The target is a DNA-binding response regulator from Chloroflexota, possibly one domain of it.

Target sequence: MKSMAAILVIDDQIEHLQAVQMLLEAEGYRVTLCTSASEALTILETEPINLILADVAMPQMNGYQLLETIRRRVEWTGIPLVYLTGRALDSDIRFGKALGADDYLTKPIQPEDLLAVVEGKLRRYAQLLQQTPAVQPTSVEQLLQLGPLLIDPERHRAWIHEEELMLSAREFTLLTCLVRQAGRVMSARELVRITHKLDLDDTDEARELVRPLVRTLRQKLNLSPGQPGSIETVRGLGYRMLEVPPL

Starting minibinder: SLSQFVSDLFREMEEELKGLSEELKRILKEEGKDDEDGEYFREWVVRERRPELSREVFRKIQERMEREANQ

The predicted pose of the binder on its target:
Amino acid sequence: MKSMAAILVIDDQIEHLQAVQMLLEAEGYRVTLCTSASEALTILETEPINLILADVAMPQMNGYQLLETIRRRVEWTGIPLVYLTGRALDSDIRFGKALGADDYLTKPIQPEDLLAVVEGKLRRYAQLLQQTPAVQPTSVEQLLQLGPLLIDPERHRAWIHEEELMLSAREFTLLTCLVRQAGRVMSARELVRITHKLDLDDTDEARELVRPLVRTLRQKLNLSPGQPGSIETVRGLGYRMLEVPPL
Amino acid sequence: SLSQFVSDLFREMEEELKGLSEELKRILKEEGKDDEDGEYFREWVVRERRPELSREVFRKIQERMEREANQ
């Protein structure tokens, strides 16, 4: 199955969201909508997103606060973000660019301009992903490798059998953690602290939060039980990634 | 009933969308559905692969929202 580029659209006005959704879906994109910055952050933790369209003016957390939050996370900092704004004042543009926005579109938005920016940002993002590590690997010593698995923590990218994995932020964090601790049993509480940033006392609650992440990650890895890089459940204790035997 | 979104669209683009509006109204009547939030229209545009229509609808919505913001 060909994967469709996934676009997150953030606007507190439902009519704007629905119009953008219609436009982008007709062009073949997968679209996720949300009406608040906090909902957007939850979606980013749980879904692979390739581009963000965000209204600057939102009542609870404006789009600049959202951008600052996204850019602090290494797993999200590479995702292109385009602001939709009702104002083209130099101060708004300069302020957003200082925070790391990739582009702006001024309302009323022409559909051709929106589609051109989306296509261009997605193309550059895809090119960037394909060029690493063949063109400019960070460093062999900085990459994590375990059997067929290769992880670049700095660029938030992972491959299995040389094909790139499309992981959510939480899935990537879980994978990276398990690879770094390969062979060690990681408890559900330890994993939830890392993946959900929660310090739970209740072991059963922690298991319920991490179980679907492990299930989805196993499906995406698609490894046979017992292979290096597969995830083993250690009953009553937690999860362990199986190591590569000595070469 | 057709949603405000679809009704506003057809009012603003009546000549360009007249045939499609009639087709959509016929489909909704035959299925006994009410497209209050424009969800059926949106899915129909995607299913029928009408990107040129989606662009015109989007443009009209943006123009209306700009007029309302300047009131």

All structures and binding effects described here come from computational prediction, not experiment.

Binder S54 lies against target M22, while R55 touches L23, P111 and L115 and forms a salt bridge with E27. What follows from S to N at position 54 with R to K at position 55?

Prediction: The mutant ranks lower, and the starting design remains the incumbent. Its placement on the target is uncertain, so contacts cannot explain the result.

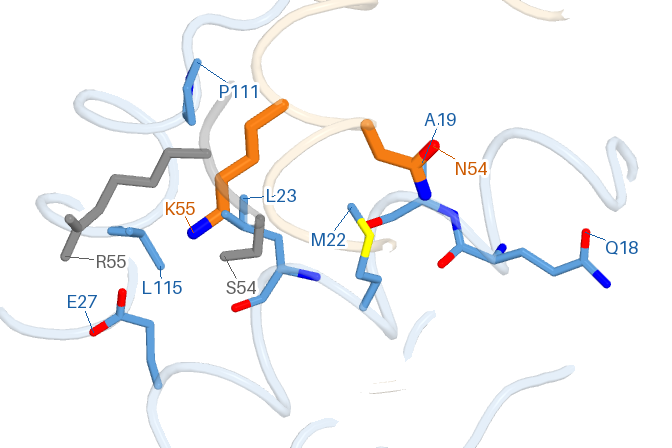
S to N at position 54 and R to K at position 55 are overlaid on the earlier pose near target M22, L23 and E27, with old side chains gray, new ones orange and target residues blue. In every panel, a dashed line is a polar contact in that particular model; some don't hold up in repeat predictions, and the text doesn't count them.

Binder F58 sits among target A19, V20, L23, I109 and P111. What if F to W at position 58 accompanies R to D at position 55, removing E27's partner?

Prediction: The modelled interaction gets weaker, again without a reliable pose. Aspartate may repel E27, or tryptophan may crowd the hydrophobic patch.

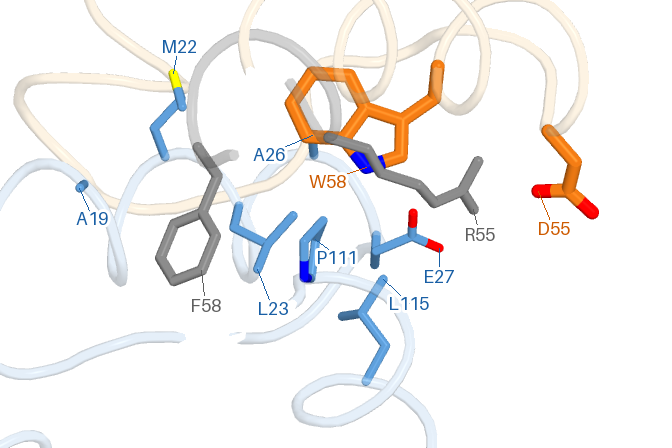
R to D at position 55 and F to W at position 58 are overlaid on the earlier pose near target L23, E27 and P111.

Binder Q62 touches target P108 and I109, hydrogen-bonding to the latter's backbone. How does Q to M at position 62 fare alongside S to A at position 54, beside target M22?

Prediction: The pair is predicted to strengthen binding and becomes the incumbent. A54 grazes M22, L23 and A26, while M62 meets H16. Less polar side chains may suit this surface, though neither mutation can be credited alone.

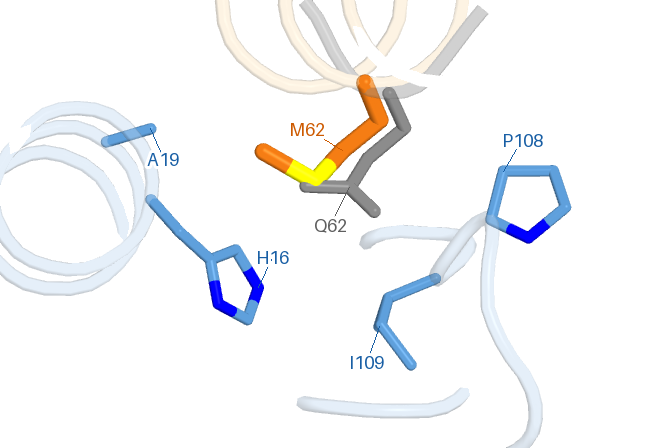
Q to M at position 62 appears with target H16, P108 and I109.

Binder Y40 has no consistent contact with the target. Does Y to W at position 40 matter?

Prediction: This mutant ranks higher and is carried forward. W40 also lacks a consistent contact, but binder L2 gains a backbone hydrogen bond to target Q18, and binder P51 reaches A26. The effect may be indirect.

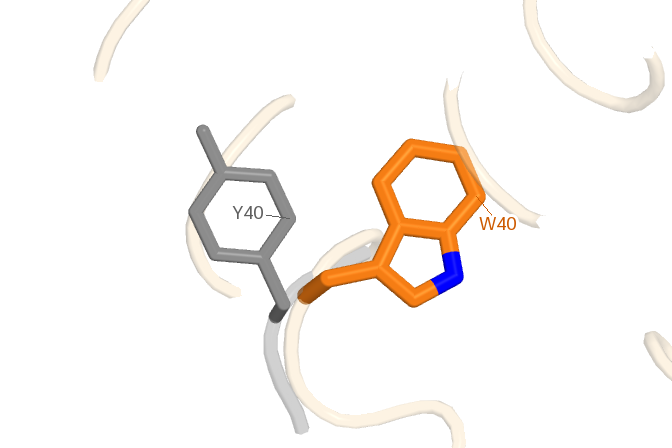
Y to W at position 40 is shown with no target residue close enough to draw.

Binder V57 rests on target M22, while R59 touches P111 and pairs with E112. What about V to T at position 57 with R to A at position 59?

Prediction: The combination is computed to be unfavorable. The M22 and P111 contacts survive, but the E112 salt bridge goes, and others rearrange. The lost charge or the hydroxyl beside nonpolar M22 could be responsible.

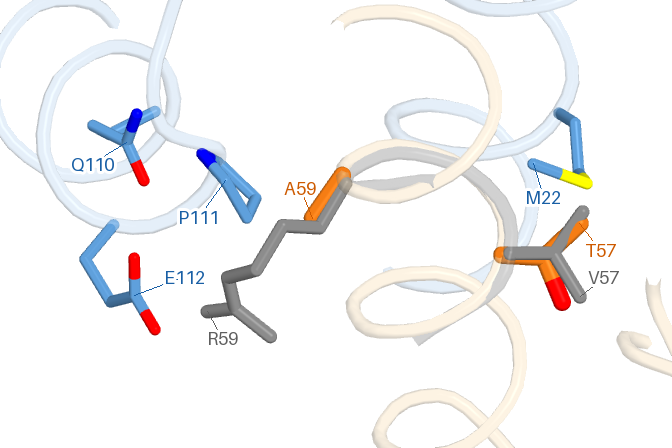
V to T at position 57 and R to A at position 59 appear with target M22, P111 and E112.

Binder E66 lies against target P108. What does the shortening from E to D at position 66 do?

Prediction: The ranking is essentially unchanged, and the incumbent stays. D66 still reaches P108, suggesting that the extra length contributes little.

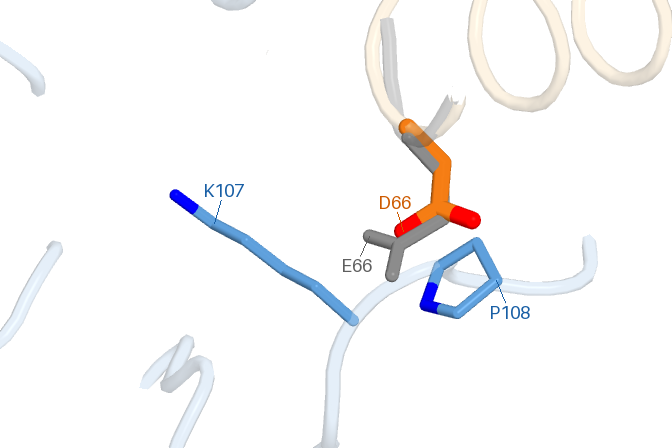
E to D at position 66 appears beside target K107 and P108.

Binder L2 meets target Q18 through packing and a backbone hydrogen bond. How does L to Y at position 2 compare?

Prediction: It is predicted to impair binding. Y2 touches E15 and Q18 but loses the hydrogen bond, perhaps because the ring displaces the backbone.

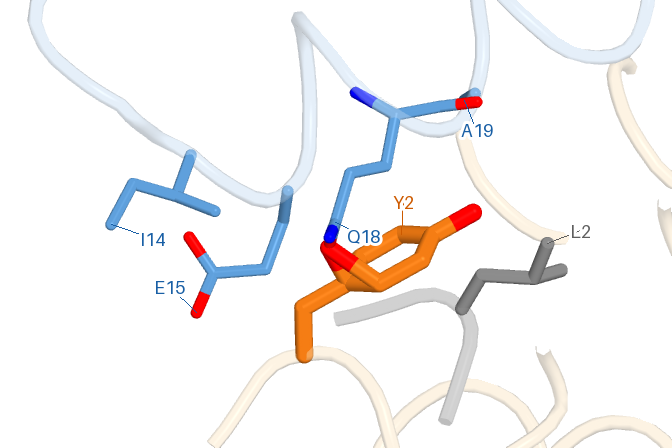
L to Y at position 2 appears near target E15 and Q18, with the old binder overlaid on the new pose.

Binder M62 contacts target H16. What comes of M to I at position 62?

Prediction: Modelled binding weakens. I62 touches P108 instead, and binder L2, F41 and P51 lose contacts. Hydrophobicity alone seems insufficient, as methionine may reach H16 where a shorter, branched chain cannot.

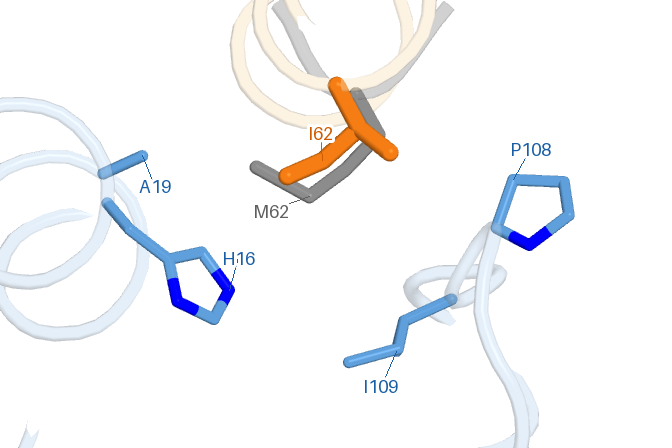
M to I at position 62 appears with target H16, P108 and I109.

Binder R42 lies along target Q21 and M22 and forms a salt bridge with E25. What is the effect of R to K at position 42?

Prediction: The mutant ranks lower. K42 touches M22 and hydrogen-bonds to Q21, but the salt bridge disappears, as do contacts from binder F41 and P51. Arginine's reach probably matters as well as its charge.

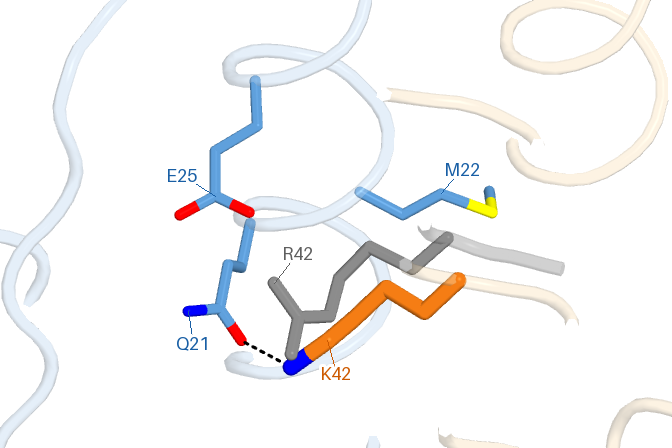
R to K at position 42 appears with target Q21, M22 and E25.

Binder R55 spans target L23, P111 and L115 while pairing with E27. How does R to F at position 55 perform?

Prediction: It ranks far lower. F55 keeps the nonpolar contacts and touches E112, but cannot pair with E27. Together with the earlier lysine and aspartate mutants, this suggests a need for arginine's long chain and charged tip.

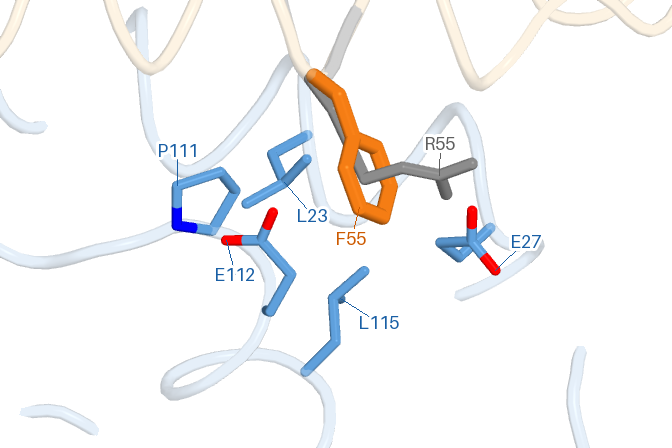
R to F at position 55 appears among target L23, E27, P111, E112 and L115.

What happens with R to A at position 42, trimming the binder side chain that meets target Q21, M22 and E25?

Prediction: The modelled interaction gets weaker. A42 retains only M22, and binder F41 and P51 again lose contact, although A54 settles against target L23. As with lysine, the missing E25 salt bridge is a likely cause.

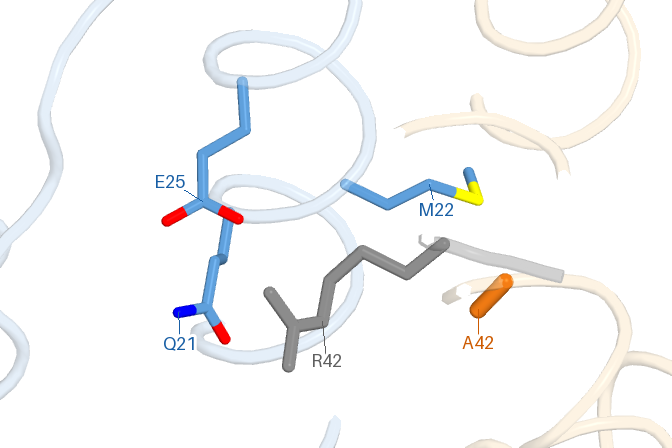
R to A at position 42 appears with target Q21, M22 and E25.

Binder S7 makes no lasting target contact, and E66 touches target P108. What results from S to K at position 7 with E to H at position 66?

Prediction: Computed binding stays about level, so neither mutation is kept. K7 finds no steady partner and H66 still touches P108, suggesting that both positions are tolerant.

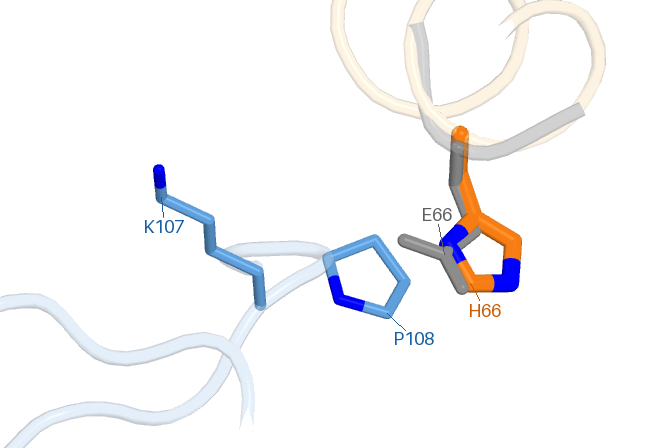
E to H at position 66 appears beside target K107 and P108.

Binder S1 brushes target E15 and Q18, and A54 lightly touches M22, L23 and A26. How about S to Q at position 1 with A to V at position 54?

Prediction: The pair is predicted to weaken binding greatly. Q1 has no stable contact, and V54 presses more closely on the same target residues. Binder M62 gains I109, but L2, V46 and P51 lose interactions. Valine may wedge the surfaces apart, though its effect is not isolated.

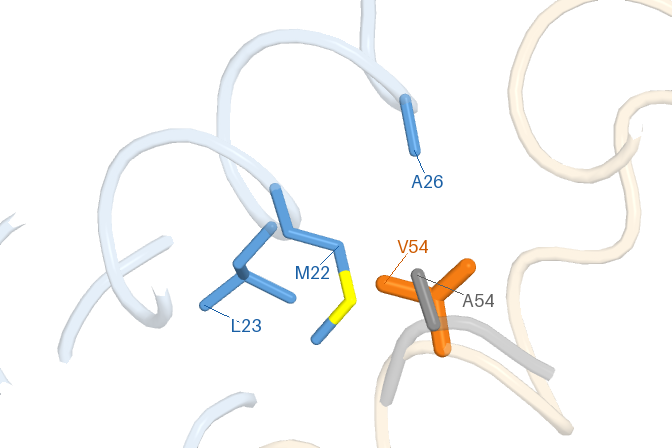
A to V at position 54 appears with target M22, L23 and A26.

Binder V57 contacts target M22, and I61 contacts A19. What do V to L at position 57 and I to L at position 61 bring?

Prediction: They are computed to be unfavorable together. L57 keeps M22, but L61 only skims A19, and losses elsewhere include binder R42's salt bridge with target E25. Side-chain shape seems to matter even among similar hydrophobic residues.

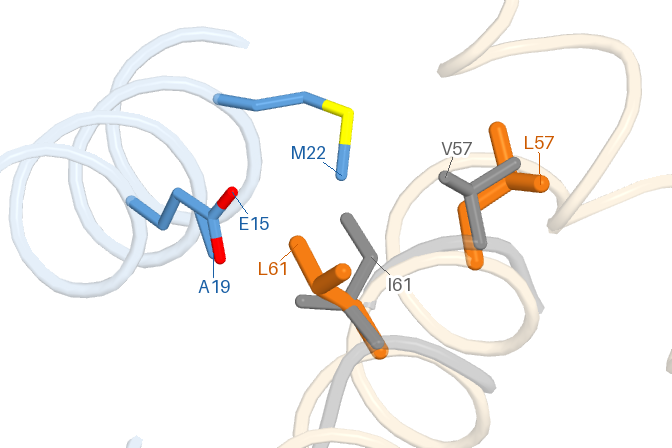
V to L at position 57 and I to L at position 61 appear with target A19 and M22.

Binder P51 sits in the second helix, against target A26. Where does P to K at position 51 lead?

Prediction: The mutant ranks far higher and becomes the incumbent. The pose shifts, and K51 lies against E27. Binder L2 and V6 now meet target E15, and F10 meets Q18, while L2's hydrogen bond and the M22 contacts of F41 and R42 vanish. Removing proline may relax the helix, and lysine may suit the acidic E27, although no salt bridge appears between them.

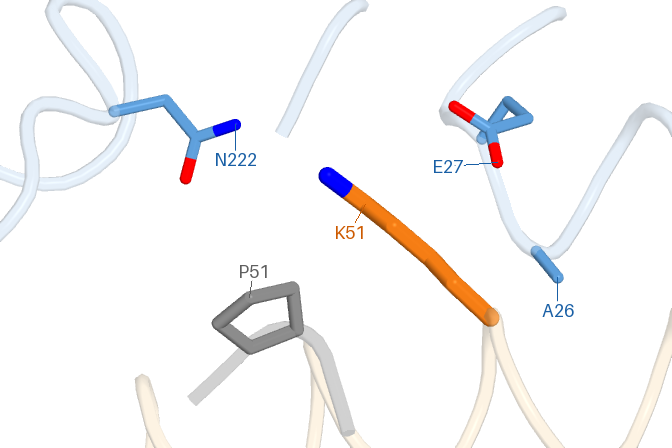
P to K at position 51 appears near target A26, E27 and N222, with the old binder overlaid on the new pose.

This is the best design overall, ranking far above the start with a confidently modelled interface. It carries Y to W at position 40, P to K at position 51, S to A at position 54 and Q to M at position 62.

Final sequence: SLSQFVSDLFREMEEELKGLSEELKRILKEEGKDDEDGEWFREWVVRERRKELAREVFRKIMERMEREANQ

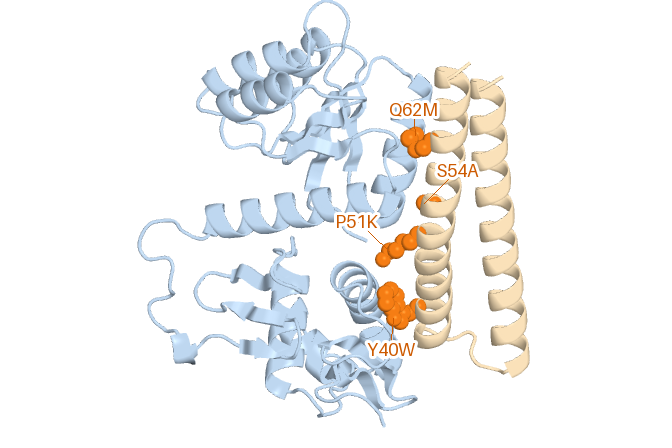
The final complex shows the target in pale blue, the binder in pale orange and side chains differing from the start as orange spheres.

The predictions favor a helix covering the target's hydrophobic patch from A19 to L23 and around P111. Binder F58 fills its center, flanked by V57 and I61, with small A54 against target L23 and flexible M62 against H16. At the acidic rim, they favor arginines at binder positions 55 and 59, paired with target E27 and E112, and lysine over proline at position 51.

The final model also engages a second target surface. Binder W40 lies against R218 and Q219, W44 meets S224 and P225, and acidic D37 and E43 pair with R218 and R215, though no mutation probes these contacts in this pose.

The predictions argue against replacing binder R55, placing isoleucine at position 62 or tyrosine at position 2, and probably against enlarging A54. They also favor keeping R42, at least in the earlier pose, while positions 7 and 66 appear forgiving.